# Side-chain swaps in a minibinder against a cupin

The target was a cupin from Planctomycetota, a member of a protein family built around a small β-barrel. The sequence used here may be just one domain of the protein.

Target sequence: MADPHPLPNPVIDARPLGAALATAKTTVLAKTTAFEIIRLVVPAGKTIPEHQAKGDITVHCLEGCVDFMVGTITRRLEAGLLLSVPQGERHAVHGIDDASLILPRFCGRHDKRETAARMIHHDHPNPVPVLQGQAA

The binding site took in strands and loops of the cupin's body, along with its C-terminal tail. Facing it was a 79-residue minibinder.

Starting design: MSEEELERSVEKFANKVARLYPKKGQRVVLAWTVPADRSYLAKYLMFQFLDDKGYEVKDLGSEEVGENEILYFLAKKVQ

A model of the two together, with the target as the first chain:
């Protein structure tokens, strides 16, 4: 008797892009309530500035080469190498060769939050203007 | 919201930043509201579009408000 509910787990092609890397864009590969996986494209010479994520991430270099910076430590990620970053740990990425990386972010605990308002108040006597906008 | 729609929205906003703050040394705090379920991709796109326009960007964090998230950035024109 066939099960009426399908059991397939869709296969996502997450292989290195090869020649297509030169025109590739950062995009979402998979998303569930538990995690979101991004293919991050970092061209040579470009920097993803220091930031943090709302959950633990893993950073898996599929092709090319980047420098991955956490605090004062820089680690070179060549194809095949990966590392993990705990929720809230600040990190940056610098492209050495054109690269693509797989970055799962796992859902974080609700009690960890960023508070941007205090950071804005640290401005000096000549306040920095604020520009507001929204997607769509 | 599709990824294509999100990308166009990021680009439009980054173009506005570049138009309003074009001079080297100018700084601006950006408060950009995005659907919360798009915020992970949106942050990387904003970093990349602003970098392409010659800004150094700092992530100032974010705030969830209902089904949206407000992403905060400090952008400084460096090129």
């Amino acid at each position: 008797m066939a099960d009426p509910h399908p059991l397939p787990n869709p296969v996502i092609d997450a292989r290195p892009l090869g020649a297509a890397l030169a025109t590739a864009k950062t995009t979402v590969l998979a998303k569930t309530t538990a995690f979101e996986i991004i293919r991050l494209v970092v061209p040579a010479g470009k920097t993803i500035p220091e930031h943090q994520a709302k959950g633990d991430i893993t950073v898996h270099c599929l092709e090319g080469c980047v420098d991955f910076m956490v605090g004062t430590i820089t680690r070179r990620l060549e194809a095949g190498l990966l590392l993990s970053v705990p929720q809230g740990e600040r990190h940056a990425v610098h492209g050495i060769d054109d690269a693509s990386l797989i970055l799962p972010r796992f859902c974080g605990r609700h009690d960890k939050r960023e508070t941007a308002a205090r950071m804005i108040h640290h401005d000096h006597p000549n306040p920095v203007p604020v520009l507001q906008g929204q997607a769509a | 919201m599709s990824e294509e729609e999100l990308e166009r929205s990021v680009e439009k906003f980054a173009n506005k930043v570049a138009r309003l703050y074009p001079k080297k040394g100018q700084r601006v705090v950006l408060a950009w509201t995005v659907p919360a379920d798009r915020s992970y991709l949106a942050k990387y796109l904003m970093f990349q579009f602003l970098d392409d326009k010659g800004y150094e960007v700092k992530d100032l964090g974010s705030e969830e408000v209902g089904e949206n998230e407000i992403l905060y950035f400090l952008a400084k024109k460096v090129q």

The binder's first strand ran alongside the target's tail, from Val128 to Ala135, with its first helix nearby. Its second helix lay across the body, near target Thr26, Ile48, His51 and Arg105.

Every structure and outcome here came from computation, not from a lab measurement. Each mutant was made from the current lead, initially the starting design, and compared with it. Swaps always refer to binder residues.

## Leu20Ala

The bottom line on Leu20Ala was essentially unchanged predicted binding. In the binder's first helix, Leu20 had rested against target Leu131, while the shorter alanine made no steady contact. Binder Phe13 and Leu30 also covered that leucine, which may have made this contact dispensable. The swap was not kept.

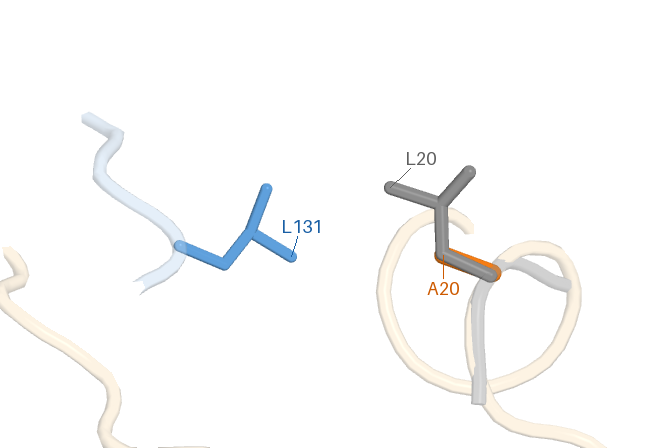
Leu20Ala beside target Leu131, with the old side chain in gray, the new one in orange and target residues in blue. The close-ups each come from a single predicted structure, whose polar contacts are dashed; some don't hold up in repeat predictions, and the text doesn't count them.

## Val17Ser + Lys43Glu + Phe47Asp

Predicted affinity after Val17Ser + Lys43Glu + Phe47Asp stood far below that of the current lead. In the second helix, Phe47 had covered target Ile48, Pro49 and His51, and Lys43 had touched His51 and hydrogen-bonded to the backbone of target Gln52. The binder shifted, with Glu43 pairing with target Arg105 and Asp47 with target Lys54. Position 17 only grazed the target either way. The new salt bridges apparently could not replace the old fit, though no single swap could be blamed.

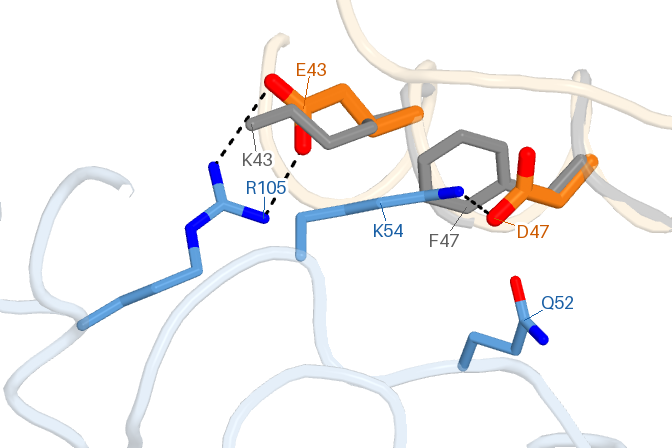
Phe47Asp and Lys43Glu with target Gln52, Lys54 and Arg105, the old binder overlaid on the new pose.

## Ala31Gly

The computed verdict on Ala31Gly was unchanged binding. This first-strand position held target Leu131 and Gly133 through backbone hydrogen bonds, and glycine made the same ones. The methyl group seemed to add little, and the lead stayed as it was.

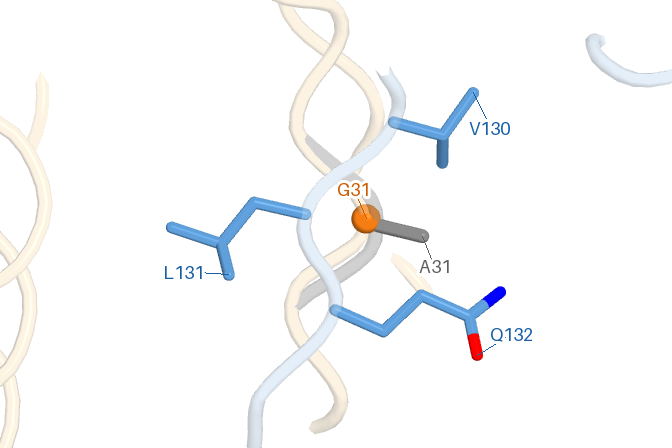
Ala31Gly alongside target Val130, Leu131 and Gln132.

## Phe13His + Leu45His + Leu60Met

Introducing Phe13His + Leu45His + Leu60Met lowered predicted binding. From the first helix, Phe13 had spanned target Leu131, Gln132 and Gly133, whereas the smaller, more polar histidine reached only Leu131. In the second strand, Met60 loosened leucine's contact with target Met119, and position 45 remained at the fringe of target Thr26. Thinner nonpolar packing was a plausible cause, but the swaps were not separated.

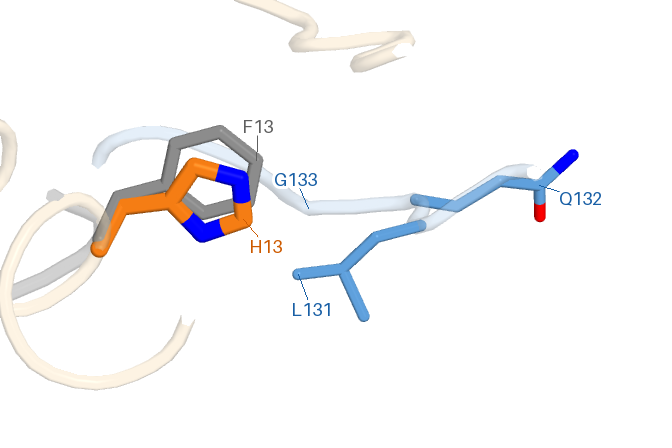
Phe13His against target Leu131, Gln132 and Gly133.

## Tyr44Asp + Leu60Met + Ser62Glu

Relative to the current lead, Tyr44Asp + Leu60Met + Ser62Glu was predicted to bind far worse. Tyr44, in the second helix, had nestled among target Ile38, Leu40, Ile48 and His51, hydrogen-bonding to the histidine. Aspartate left the three aliphatic residues and paired with target Arg105 as the binder moved. Met60 ended up against target His110 and Thr115, and Glu62 paired with target Lys31 and Arg109. Losing a large ring from a greasy patch probably contributed.

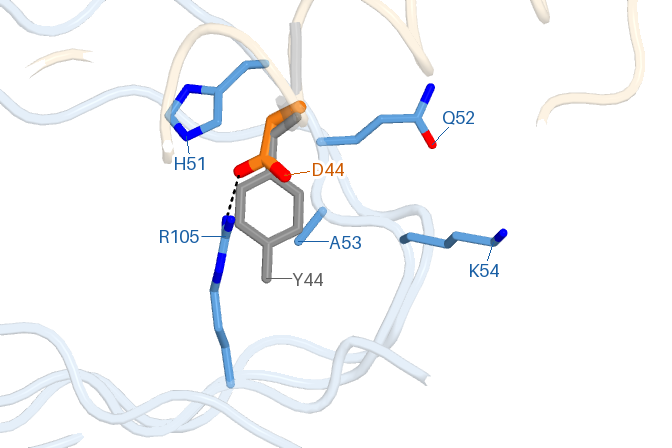
Tyr44Asp with target His51, Gln52, Ala53, Lys54 and Arg105, the old binder overlaid on the new pose.

## Arg27Tyr + Leu30Tyr + Tyr72Asn

The Arg27Tyr + Leu30Tyr + Tyr72Asn change seemed to hurt predicted binding badly. In the first strand, Arg27 had leaned on target Val128 and Leu30 on target Leu131. Tyr27 only brushed the tail, and Tyr30 found no steady partner. In the third strand, Asn72 gave up tyrosine's contacts with target Ala116 and Ile120. Packing weakened in three places at once, so the cost could not be assigned to one.

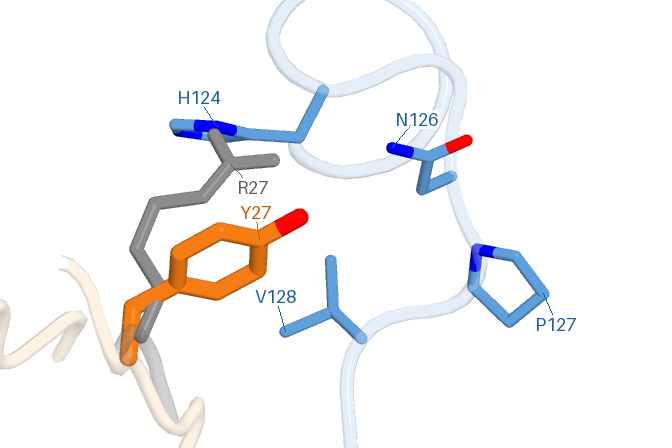
Arg27Tyr near target His124, Asn126, Pro127 and Val128.

## Thr33Asn + Phe47Leu + Ser62Lys

For Thr33Asn + Phe47Leu + Ser62Lys, the bottom line was much poorer predicted binding. Asn33 kept the backbone bonds to target Gly133 and Ala135, and Leu47 touched the same three residues as phenylalanine had. Lys62 brought a positive charge up against target Lys54, which serine had hardly reached. Repulsion, a smaller side chain at 47 and asparagine's weaker taste for strands were all candidates, but the contacts alone did not explain so large a drop.

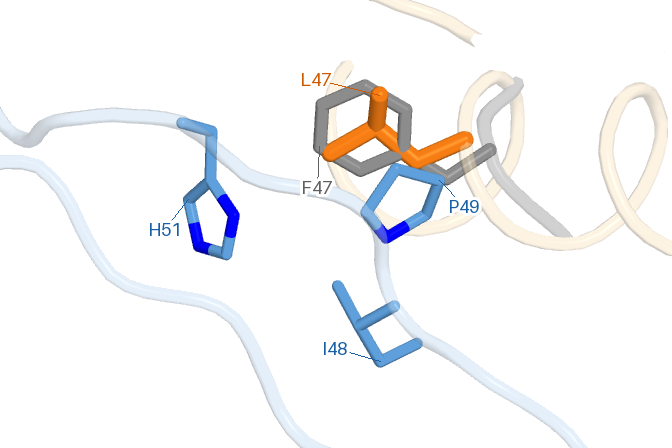
Phe47Leu against target Ile48, Pro49 and His51.

## Tyr40Glu

Predicted affinity after Tyr40Glu stood above that of the current lead. In the second helix, Tyr40 had lain against target Glu36, Ile38 and Arg105. Glutamate instead formed a salt bridge with Arg105 and nestled against target Lys54, which also gained a hydrogen bond from binder Ser39.

An acid seemed to suit this positively charged corner better than a ring, even though binder Gln48 lost two hydrogen bonds and binder Leu41 lost touch with target Ile38. This mutant became the current lead.

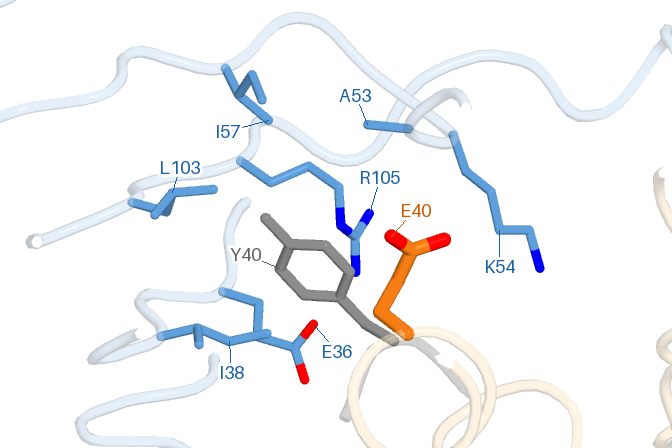
Tyr40Glu among target Glu36, Ile38, Ala53, Lys54, Ile57, Leu103 and Arg105.

## Tyr21Met + Gly61Val + Glu69Asp

The verdict on Tyr21Met + Gly61Val + Glu69Asp was about the same predicted binding. Met21, in a loop, still touched target Pro129, and Asp69, in the third strand, kept the salt bridge to target Lys54. Val61 added packing on target Glu114 and Ala116, while binder Ser39 lost its bond to Lys54. Small gains and losses may have cancelled, and none of the swaps was carried forward.

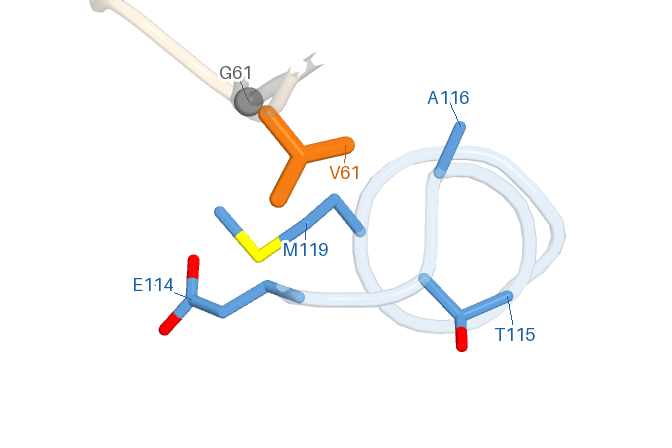
Gly61Val beside target Glu114, Thr115, Ala116 and Met119.

## Trp32Phe

Introducing Trp32Phe left predicted binding intact. Both rings at this first-strand position lay along target Gly133, Gln134 and Ala135, suggesting that the smaller one covered enough of the tail. With no gain, the lead kept its tryptophan.

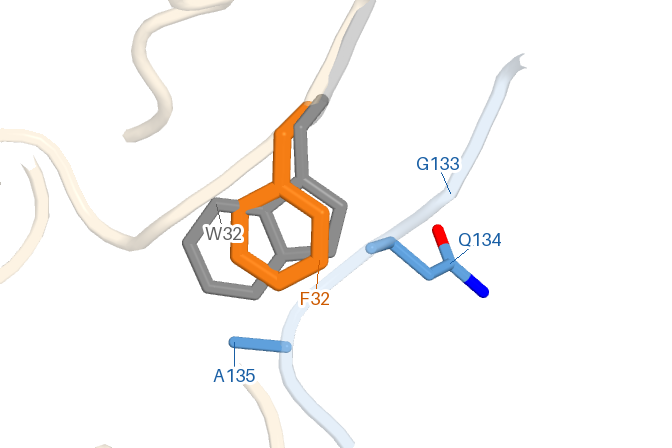
Trp32Phe along target Gly133, Gln134 and Ala135.

## Glu3Lys

Relative to the current lead, Glu3Lys was predicted to bind worse. Near the start of the first helix, Glu3 had packed against target Thr27 and hydrogen-bonded to both it and the backbone of target Val28. Lysine kept only the backbone bond. The reversed charge may have been unwelcome on a stretch of the target that also carried Lys25 and Lys31.

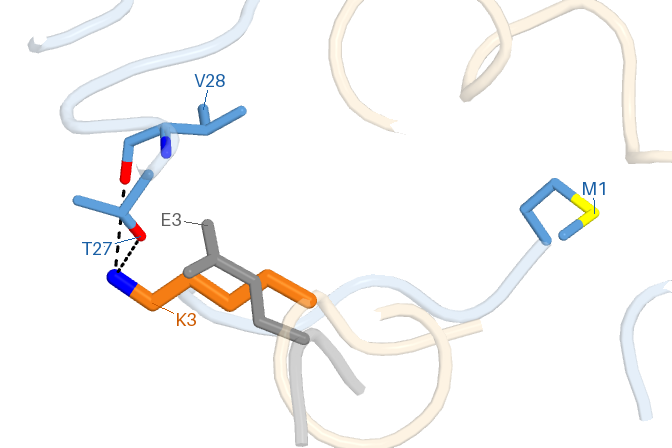
Glu3Lys near target Met1, Thr27 and Val28.

## Arg27Lys

The Arg27Lys change seemed to do nothing to predicted binding. Lysine kept the positive charge but only skimmed target Val128 and Pro129, where arginine had rested on Val128. That packing appeared to matter little, and the lead was unchanged.

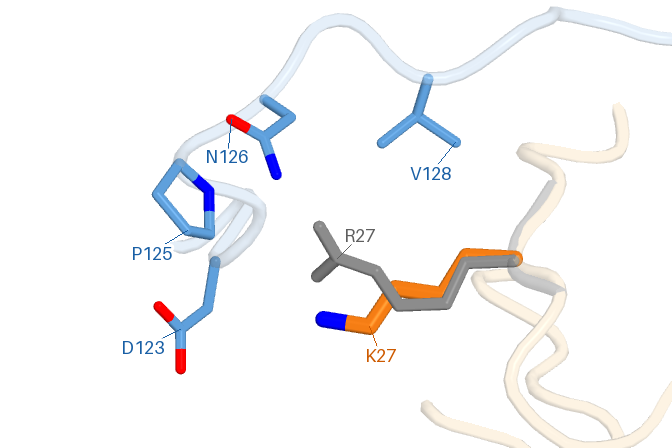
Arg27Lys near target Asp123, Pro125, Asn126 and Val128.

## Glu3Leu

The bottom line on Glu3Leu was no real change in predicted binding. Leucine gave up both of glutamate's hydrogen bonds and made only glancing contact with target Thr27 and Val28. Those bonds therefore looked optional, which pointed to charge as the likelier trouble with lysine. Leucine was not adopted.

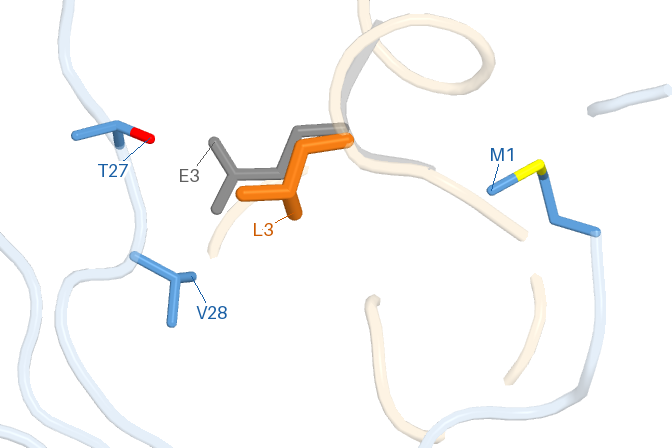
Glu3Leu near target Met1, Thr27 and Val28.

## Asp52Ala

Predicted affinity after Asp52Ala stood level with that of the current lead. This second-helix aspartate had formed a salt bridge with target Lys46 in the starting design, but hardly reached it in the current lead. Alanine made no steady contact, and there was apparently little left to lose. The swap was set aside.

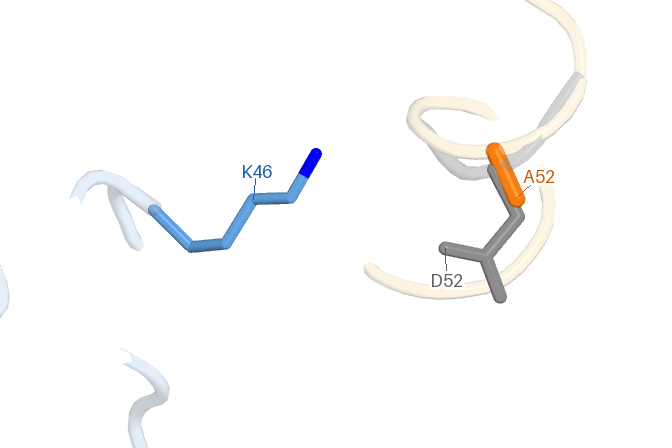
Asp52Ala near target Lys46.

## Arg27Gln + Leu30Glu + Leu41Tyr

The computed verdict on Arg27Gln + Leu30Glu + Leu41Tyr was sharply reduced binding. The mutant could not be placed reliably on the target, so its contacts were unknown. In the lead, Arg27 and Leu30 had touched target Val128 and Leu131, and the second helix's Leu41 had sat against target Thr26, Thr27 and Val28. Putting a charge at one nonpolar contact and a bulkier ring at another may have disturbed both parts of the interface.

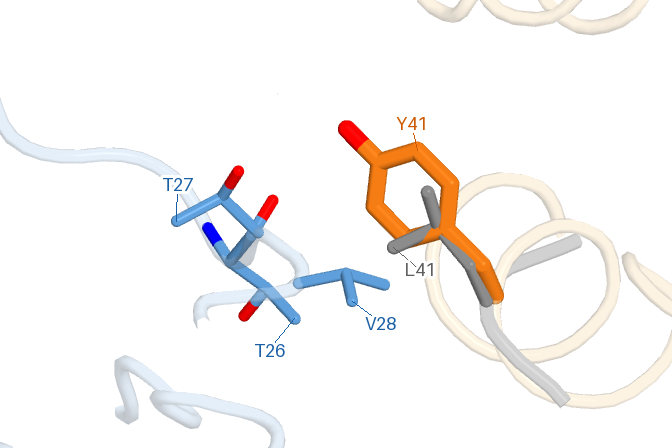
Leu41Tyr with target Thr26, Thr27 and Val28, the mutant overlaid on the earlier design's pose.

## Phe47His

Introducing Phe47His lowered predicted binding steeply. Phenylalanine had covered target Ile48, Pro49 and His51, but histidine held no steady contact. The binder shifted, and its Glu3 and Asp37 lost their hydrogen bonds to the target.

As a lone swap, this gave the clearest evidence that position 47 anchored the second helix. The earlier aspartate and leucine mutants, though they carried other swaps, also fit a preference for a large, nonpolar ring.

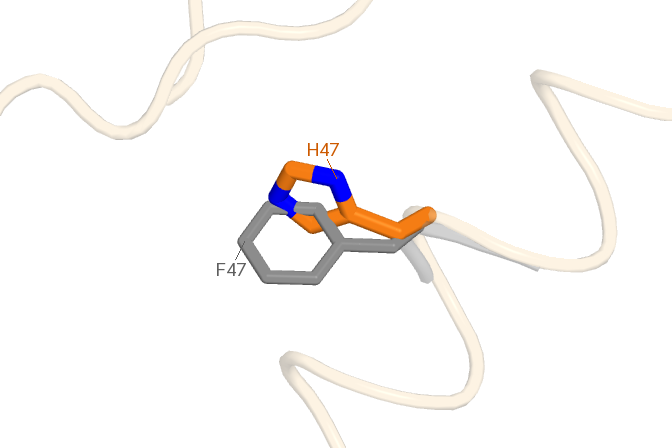
Phe47His, with the old binder overlaid on the new pose and no target residue close enough to draw.

## Ser39Pro

Relative to the current lead, Ser39Pro was expected to bind worse. Proline, early in the second helix, could not make serine's hydrogen bond to target Lys54, and neighboring binder Glu40 stopped packing on that lysine too. An earlier mutant had lost the serine bond without a net penalty, so proline's rigid backbone may also have played a part.

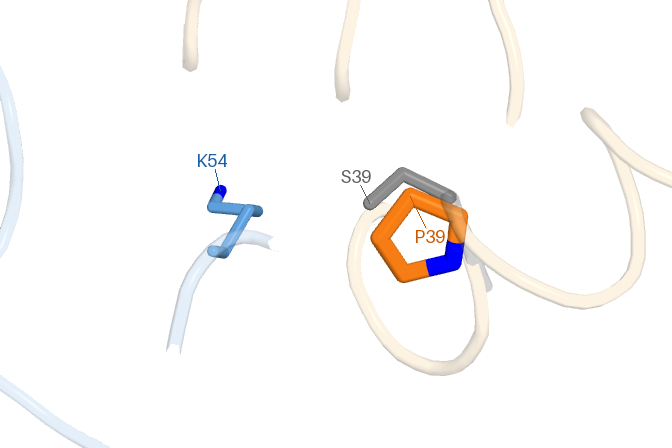
Ser39Pro beside target Lys54.

## Arg27Phe + Ala31Phe + Leu60Val

The Arg27Phe + Ala31Phe + Leu60Val change seemed to hurt predicted binding. Phe31 kept the backbone bonds to the tail and added packing on target Val130 and Gln132. Phe27 left target Val128 and only grazed Pro129, while position 60 stayed at the margin of target Ala116 and Met119. The extra packing brought no net benefit, and the contacts offered no clear reason for the decline.

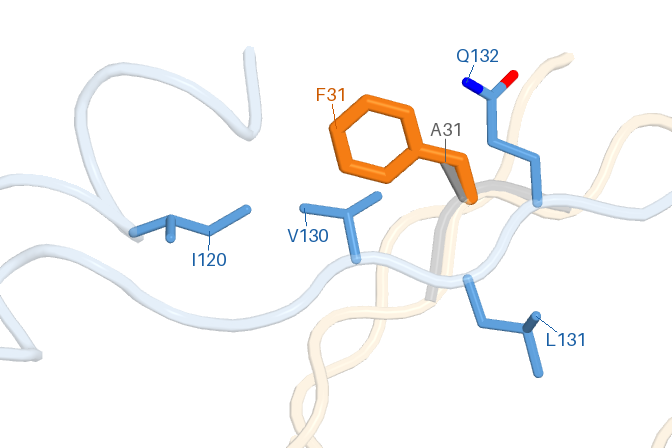
Ala31Phe among target Ile120, Val130, Leu131 and Gln132.

## Glu3Gln + Arg38Asn + Lys43Leu

On Glu3Gln + Arg38Asn + Lys43Leu, the bottom line was improved predicted binding. Gln3 kept the contacts with target Thr27 and moved its backbone hydrogen bond from target Val28 to Thr26. Asn38 removed a positive charge that had sat close to target Lys31. Leu43 still touched target His51, though without lysine's bond to target Gln52.

Binder Glu40 and Glu69 both gained salt bridges to target Arg113. Shedding two positive charges near a basic surface plausibly helped, but the credit belonged to the trio as a whole. This mutant became the current lead.

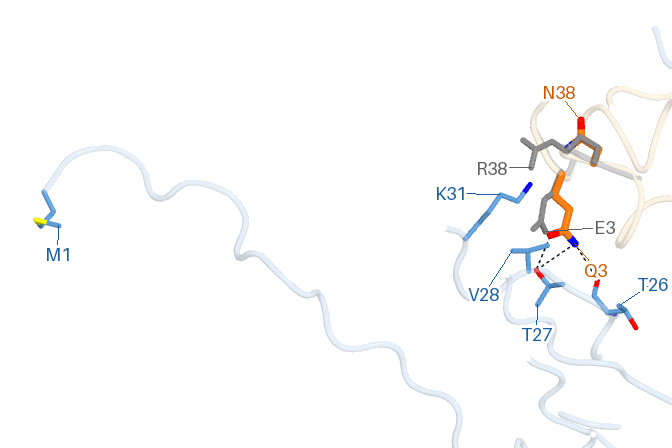
Glu3Gln and Arg38Asn with target Met1, Thr26, Thr27, Val28 and Lys31.

## The final design

The best design overall carried Glu3Gln + Arg38Asn + Tyr40Glu + Lys43Leu. It was predicted to bind better than the starting design, with a confidently modelled interface.

Final design: MSQEELERSVEKFANKVARLYPKKGQRVVLAWTVPADNSELALYLMFQFLDDKGYEVKDLGSEEVGENEILYFLAKKVQ

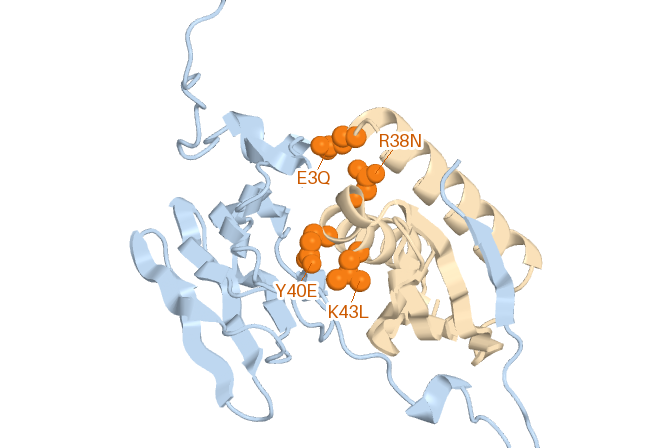
The whole final complex, with the target in pale blue, the binder in pale orange and the side chains that differ from the start as orange spheres.

## What this target wants from a binder

The predictions favored a nonpolar face on the binder's second helix, with Phe47 over target Ile48, Pro49 and His51. Binder Tyr44 and Leu41 looked worth preserving too, although they were only changed in combinations.

Beside that face, the predictions favored acids opposite target Lys54, Arg105 and Arg113. Binder Glu40 had the most direct support, with Ser39 next to it and an acid at 69. Neutral residues at binder positions 3, 38 and 43 did well together.

Along the target's tail, the favored designs kept backbone pairing through binder positions 29, 31 and 33, and had Phe13 and Leu30 against target Leu131. Smaller side chains were tolerated one at a time at binder positions 20, 27, 31 and 32, as was alanine at 52 in the second helix.

The predictions argued against histidine at binder position 47, proline at 39 and lysine at 3. Less directly, they discouraged positive charge near the target's lysines and polar residues at the main nonpolar contacts. Mutants that gained salt bridges while giving up Tyr44 or Phe47 shifted position and were predicted to bind far worse.